# Tuning a nanobody against EthD

The target is the ethyl tert-butyl ether degradation protein EthD from Pseudomonadota.

Target sequence: MHCLTVLYPPPDDPARFKDYYVKIHVPLAKQLPGLGSCAYGFPAPLGPGDAPFCVFTALFDSAEAMGQALQSEIGAKVAADVPNYSPKGAQLMHYAVEG

Starting nanobody, numbered sequentially along the chain: QVQLQESGGGLVQAGGSLRLSCAVSGSNFVIMQVDWYRQAPGKQRELVASLGYLGGINYADSVKGRFTITRDNAKNTVYLQMNSLKPEDTAVYYCHARVLDLDSEDLDPEYWGQGTQVTVSS

Computed backbone of the complex, before any changes:
């Protein structure tokens, strides 16, 4: 099991980010080939330090499945769409699910 | 496997412009991050600009407003547009990439190009 995680920095216009993200971007991201489950949220911190504005997580059967999704036509469209709602970009990471 | 090739260096007068290219070749990979570094004679290699897969851009303070990093996904090429060049920009410029390489045992390998010389005359 392999997890893809995206952390978004605070945008200049949070309401516009949320509206576009929920209505336009997330439906596109859910078309990723090989995608298992996915979820997103708008975290609040539970301690000192800043939380990201938005977190997206996606599960794939393997690192290879994740890589194929990112290489796909849909994967390219998802990446290209990010500047439309997050011009500051986003932080992308992945890990093997342990536990 | 992945290979990086820089081009576009040369000699230019102060105030002039150059566009560096970093062509990334190979199969079964995704470019996660591309950086431009430079190294002037007698100095340490320094980061000039970075571009992430999801559009995050960072510039060194010394080049902000003069340099622009961009990406052409169709050509797997990253560009560094360098405007208003100064003699202090003279250096060997290196392309560096972190990729997701599905054919590699190290899933997130890093690659360096050989470098391209930029010389800015006063």
């Amino acid at each position: 099991m392999h997890c893809l995680t995206v952390l978004y920095p605070p945008p200049d216009d949070p309401a516009r980010f949320k509206d576009y993200y929920v209505k336009i971007h997330v439906p596109l991201a859910k078309q990723l080939p090989g995608l298992g489950s996915c979820a997103y949220g708008f975290p609040a911190p539970l301690g000192p330090g800043d939380a990201p504005f938005c977190v997206f997580t996606a599960l794939f059967d393997s690192a290879e499945a994740m890589g194929q999704a990112l290489q796909s036509e849909i994967g390219a469209k998802v990446a290209a769409d990010v500047p439309n709602y997050s011009p500051k970009g986003a932080q992308l990471m992945h890990y093997a699910v342990e536990g | 496997q992945v290979q990086l090739q820089e081009s576009g260096g040369g000699l230019v007068q102060a105030g002039g412009s150059l566009r560096l290219s970093c062509a990334v070749s190979g199969s079964n990979f995704v470019i996660m991050q591309v950086d431009w570094y430079r190294q002037a004679p007698g100095k340490q290699r320094e980061l000039v600009a970075s571009l992430g897969y999801l559009g995050g851009i960072n510039y060194a303070d010394s080049v902000k407003g003069r340099f622009t990093i961009t990406r052409d996904n169709a050509k797997n090429t990253v560009y560094l547009q360098m405007n208003s060049l100064k003699p202090e920009d003279t250096a060997v410029y290196y392309c560096h990439a972190r990729v997701l390489d599905l054919d590699s045992e190290d899933l997130d390998p890093e690659y360096w190009g050989q470098g391209t010389q930029v010389t800015v005359s006063s």

Every structure and binding outcome here is a computed prediction, not a laboratory measurement.

## Asparagine 28 to threonine, tyrosine 53 to isoleucine, leucine 54 to methionine

Compared with the starting design, this candidate is predicted to bind far worse. Originally, the binder's Asn28 in CDR1 hydrogen-bonds to target Gln71. In CDR2, Tyr53 bonds to the backbone of target Leu70, while Leu54 nestles among target Val6, Ala79, Ala90 and Leu92. The candidate has no reliable pose, so the damage cannot be traced to one substitution.

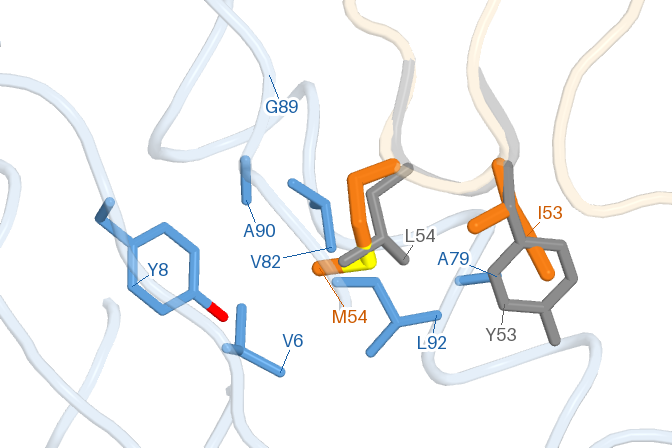
Leucine 54 to methionine and tyrosine 53 to isoleucine, overlaid on the earlier pose, with old side chains gray, new ones orange and target residues, including Val6, Ala79 and Leu92, blue. These views use one predicted model apiece and draw its polar contacts as dashes; some don't hold up in repeat predictions, and the text doesn't count them.

## Tyrosine 53 to leucine, aspartate 108 to lysine

The bottom line on this pair is much poorer predicted binding. Leucine lacks the hydroxyl that tyrosine can offer target Leu70, and lysine reverses the charge where CDR3's Asp108 hydrogen-bonds to target His94. Either could explain why no convincing complex emerges.

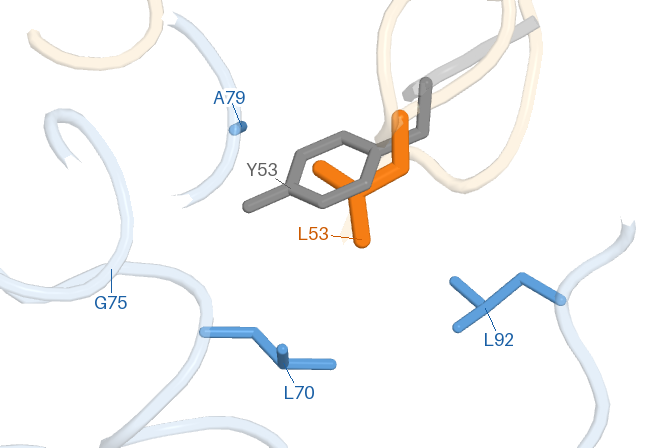
Tyrosine 53 to leucine, near target Leu70, Gly75, Ala79 and Leu92.

## Leucine 54 to histidine, leucine 102 to serine

With these substitutions, the modelled interaction is severely undermined. The binder's Leu54 occupies a nonpolar patch, and its Leu102 in CDR3 rests on target Gly67 and Gln68. Polar replacements plausibly weaken that packing, though their placement is uncertain.

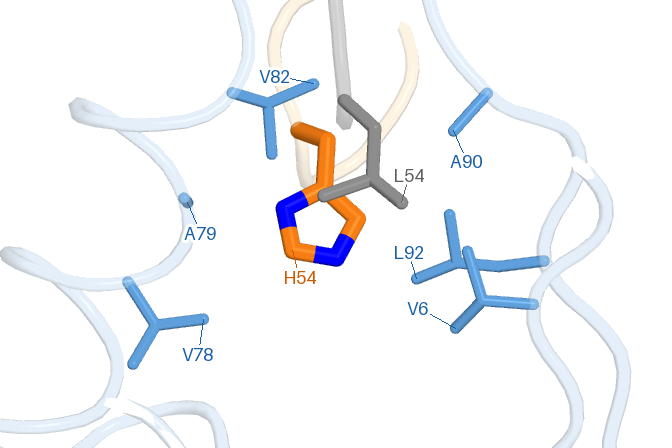
Leucine 54 to histidine, among target Val6, Ala79, Val82 and Leu92.

## Leucine 100 to lysine, leucine 107 to methionine

The predicted binding call for this candidate is a large loss. In the current lead's CDR3, Leu100 touches target Met66, and Leu107 lies against target Ala63 and His94. A charge beside Met66 may be costly, but there is no trustworthy pose to support that reading.

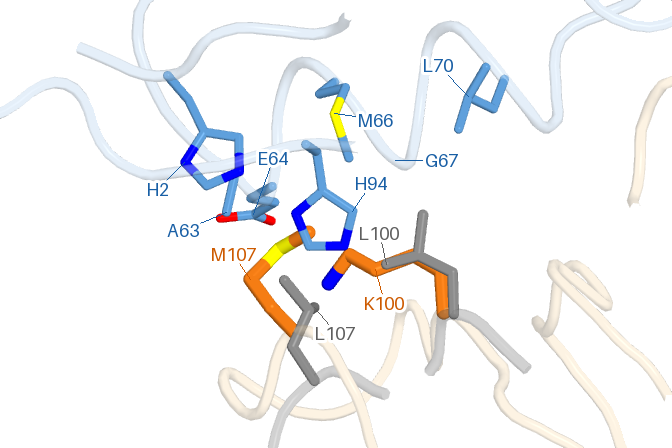
Leucine 100 to lysine and leucine 107 to methionine, near target Ala63, Met66 and His94.

## Leucine 54 to isoleucine, glycine 56 to alanine, aspartate 108 to threonine

Swapped into the current lead, these changes leave predicted binding about the same. The binder's Ile54 stays in the nonpolar patch, trading target Val6 for Val82 and Gly89. Its Ala56 loses glycine's faint contact with target Lys88 and Gly89, and its Thr108 leans on target His94 without aspartate's hydrogen bond. The starting design remains the lead.

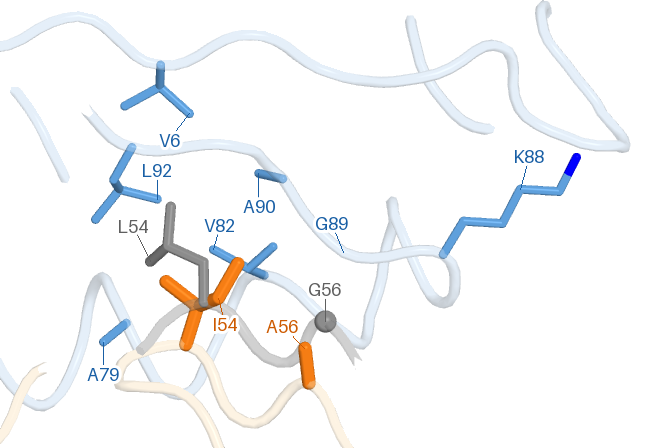
Leucine 54 to isoleucine and glycine 56 to alanine, near target Val82, Lys88, Gly89 and Ala90.

## Leucine 54 to isoleucine, aspartate 108 to threonine

Against the current lead, this candidate is computed to be roughly equivalent, and it is not kept. Both side chains repeat their contacts from the previous candidate, suggesting that alanine at binder position 56 matters little. Aspartate's hydrogen bond to target His94 also appears replaceable.

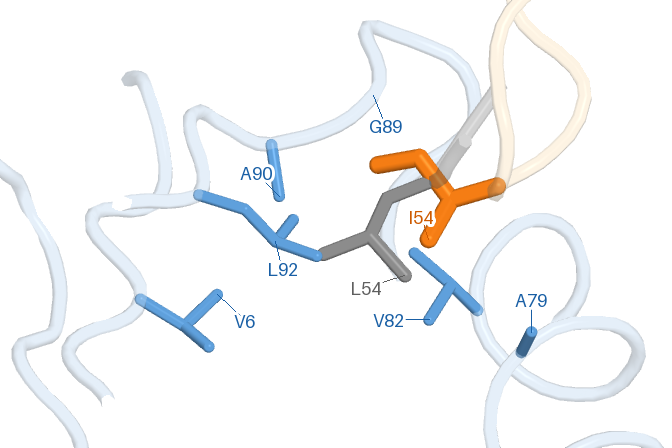
Leucine 54 to isoleucine, among target Val6, Val82, Ala90 and Leu92.

## Methionine 32 to aspartate, tyrosine 53 to methionine

This pair comes down to poorer predicted binding, with no dependable pose. The binder's Met32 in CDR1 only grazes target Leu70 and Leu92, but these greasy neighbors probably suit a carboxylate badly. Methionine at binder position 53 also cannot donate tyrosine's hydrogen bond.

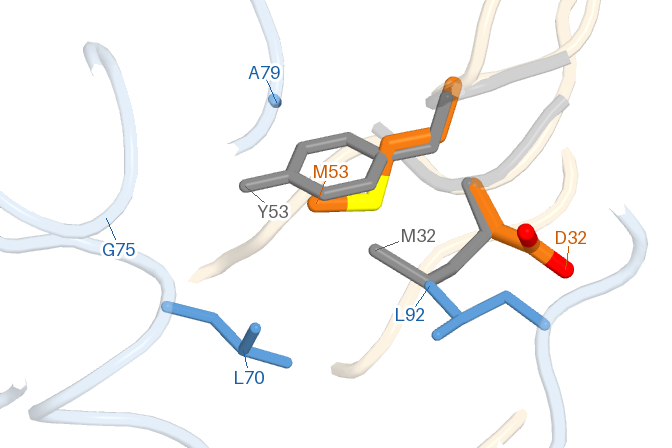
Methionine 32 to aspartate and tyrosine 53 to methionine, near target Leu70, Ala79 and Leu92.

## Glycine 55 to valine, leucine 107 to serine

Owing to these changes, the predicted interaction is greatly weakened. The binder's Gly55 just brushes target Gly89, and valine may crowd or distort CDR2. Serine removes much of the surface that binder Leu107 presents to target Ala63 and His94. Without a settled pose, both explanations remain inferences.

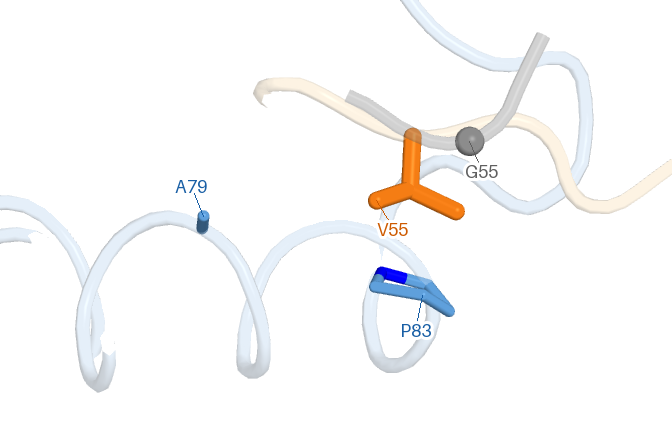
Glycine 55 to valine, with target Ala79 and Pro83.

## Leucine 54 to proline, leucine 107 to phenylalanine, aspartate 108 to asparagine

The computed verdict is a heavy loss of binding, and the pose is unresolved. Proline restricts the binder's backbone and probably cannot match leucine's reach toward target Val6 and Leu92. The other substitutions both alter residues touching target His94, so proline cannot take sole blame.

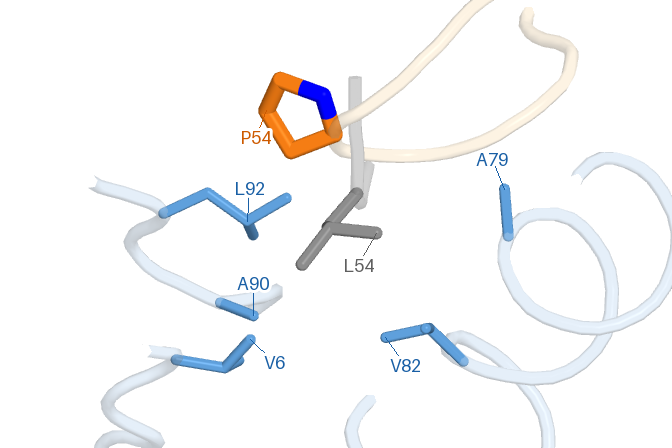
Leucine 54 to proline, near target Val6, Ala79, Ala90 and Leu92.

## Leucine 102 to isoleucine, leucine 107 to phenylalanine

Placed in the current lead, this pair does not appreciably alter predicted binding. Binder Ile102 adds contact with target Glu64, and binder Phe107 reaches target Met66. However, the binder's Leu100 shifts from target Met66 to Leu70, and its Tyr53 and Asp108 lose their hydrogen bonds. Gains and losses may cancel, and the starting design stays.

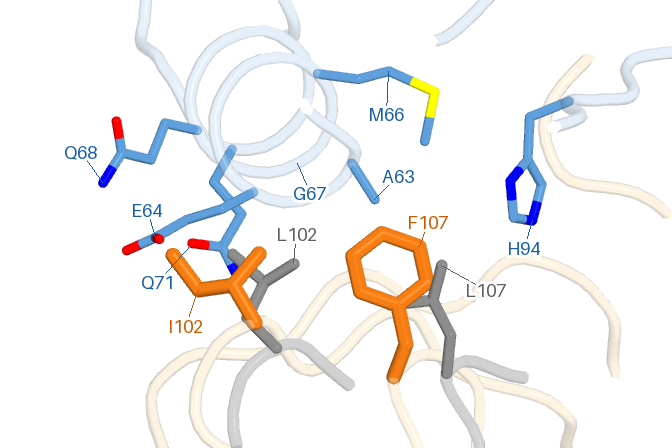
Leucine 102 to isoleucine and leucine 107 to phenylalanine, near target Glu64, Met66 and His94.

## Asparagine 28 to phenylalanine, tyrosine 53 to arginine

Set beside the current lead, this candidate is predicted to bind better, and both substitutions carry forward. Binder Arg53 keeps the backbone bond to target Leu70 and the packing on Ala79, and gives up Leu92 while gaining a backbone bond to Gly75. Its long side chain ends in a broad hydrogen-donating group that seems suited to bridging carbonyls. Binder Phe28 bonds to target Gln71 through backbone, and its share of the gain is unknown.

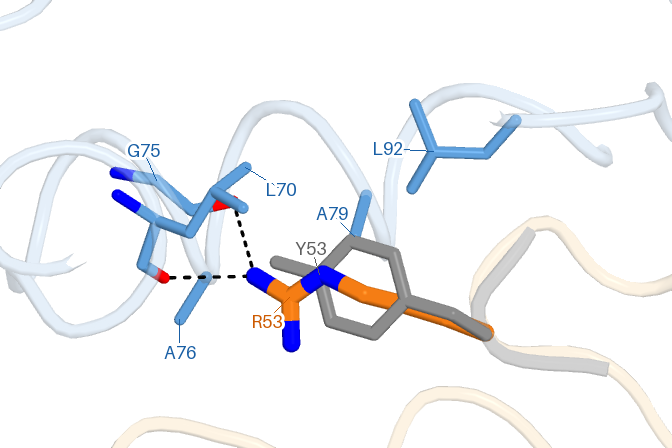
Tyrosine 53 to arginine, beside target Leu70, Gly75 and Ala79.

## Phenylalanine 28 to leucine, arginine 53 to glycine

The upshot is far poorer predicted binding, with no credible pose. Glycine deletes the side chain bridging target Leu70 and Gly75. That seems the likelier cause, since leucine could in principle retain the backbone bond between binder position 28 and target Gln71.

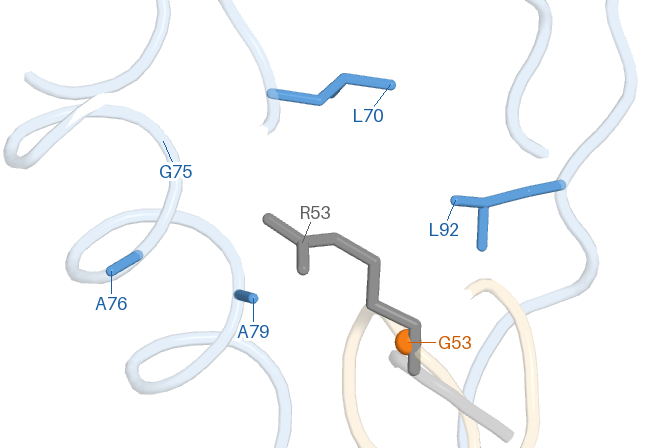
Arginine 53 to glycine, near target Leu70, Gly75 and Ala79.

## Arginine 53 to lysine, leucine 102 to phenylalanine

Because of this pair, the modelled interaction is badly undermined. Lysine keeps the positive charge but may not span target Leu70 and Gly75 as arginine does. Alternatively, phenylalanine may be too bulky where binder Leu102 now meets target Ala63 and Glu64. The pose is too uncertain to decide.

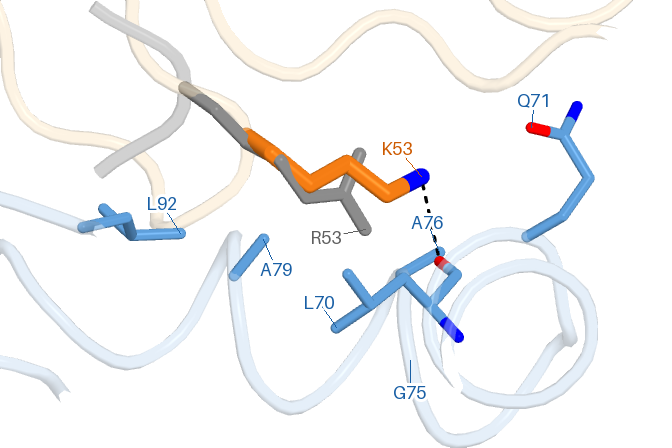
Arginine 53 to lysine, near target Leu70, Gln71 and Gly75.

## Valine 30 to alanine, leucine 54 to tyrosine, leucine 102 to phenylalanine

The call here is a large predicted loss, again without a clear pose. Alanine trims a CDR1 side chain resting on target Leu70 and Gln71, while tyrosine may overfill the patch around target Val6 and Leu92. Binder Phe102 recurs in a poor candidate, but its own effect is not isolated.

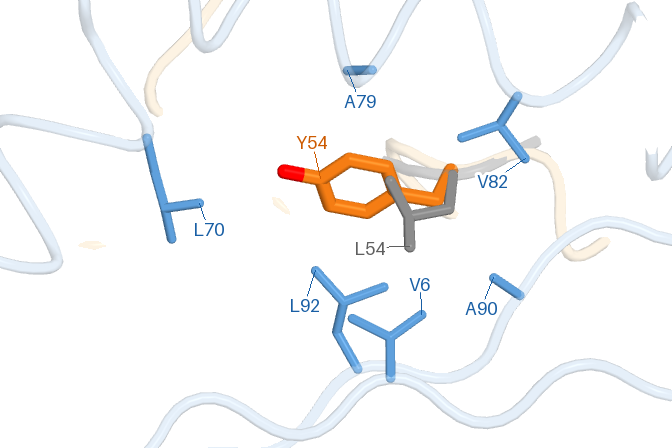
Leucine 54 to tyrosine, among target Val6, Ala79, Ala90 and Leu92.

## Phenylalanine 29 to tryptophan, glycine 56 to asparagine, leucine 102 to valine

Introduced into the current lead, these substitutions boost predicted binding, and all are kept. Binder Trp29 retains phenylalanine's packing on target Gly67, Gln68 and Gln71, adding a backbone hydrogen bond to Gln71. Binder Asn56 settles against target Ala90, which glycine only skims. The smaller Val102 holds target Glu64 while binder Leu107 takes over target Ala63. The gain may reflect several small adjustments in fit.

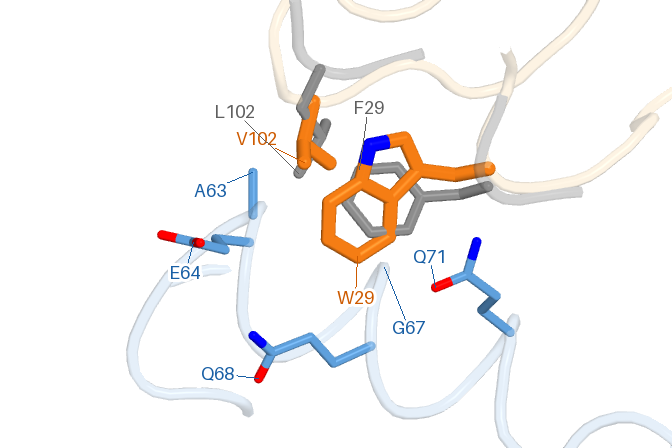
Phenylalanine 29 to tryptophan and leucine 102 to valine, near target Glu64, Gln68 and Gln71.

## Phenylalanine 28 to asparagine, aspartate 108 to phenylalanine

Relative to the current lead, this candidate is predicted to bind better, and it takes over. Binder Phe108 replaces a hydrogen bond to target His94 with packing on Met66 and His94, whose sulfur and ring are plausible partners for an aromatic group. The binder's restored Asn28 forms a backbone bond to target Gln71, which Phe28 by now hardly reaches. Elsewhere, binder Leu100 gains target Gly67, Leu70 and Gln71, while binder Trp29 loses its hydrogen bond and its packing on target Gly67 and Gln68.

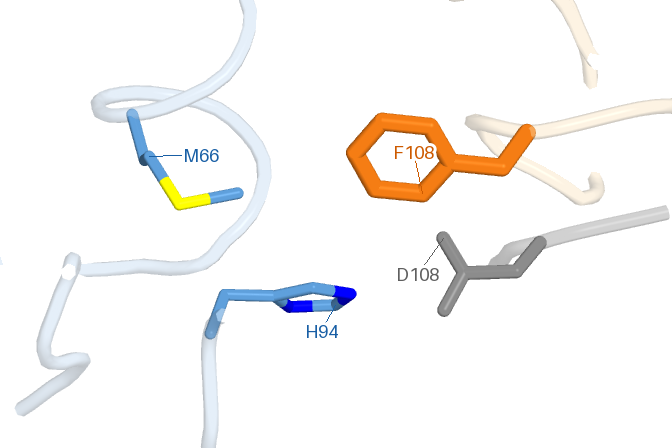
Aspartate 108 to phenylalanine, beside target Met66 and His94.

## The resulting design

This last candidate is the best overall, with a confidently modelled interface and far better predicted binding than the start. It carries phenylalanine 29 to tryptophan, tyrosine 53 to arginine, glycine 56 to asparagine, leucine 102 to valine and aspartate 108 to phenylalanine.

Final sequence: QVQLQESGGGLVQAGGSLRLSCAVSGSNWVIMQVDWYRQAPGKQRELVASLGRLGNINYADSVKGRFTITRDNAKNTVYLQMNSLKPEDTAVYYCHARVLDVDSEDLFPEYWGQGTQVTVSS

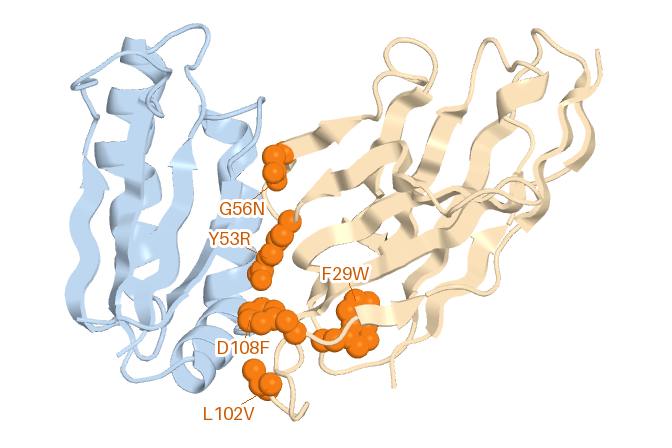
The whole final complex, with the target pale blue, the binder pale orange and side chains that differ from the start as orange spheres.

## What EthD wants from a binder

In CDR2, the predictions favor arginine at 53, bonding to the backbone of target Leu70 and Gly75. Beside it they favor leucine or isoleucine at 54, filling the patch around target Ala79, Ala90 and Leu92, with asparagine at 56 resting on target Ala90.

In CDR3, they favor nonpolar side chains: Leu100, Val102 and Leu107 along the target's helical stretch from Ala63 to Gln71, and Phe108 against target Met66 and His94. In CDR1, Asn28 and Val30 hold target Gln71, while the final contacts do not explain a role for Trp29.

The predictions disfavor candidates with aliphatic residues, methionine, glycine or lysine at binder position 53, rings or methionine at 54, phenylalanine at 102, or polar replacements for the CDR3 leucines. Because every candidate combines substitutions, these preferences are inferences about individual positions.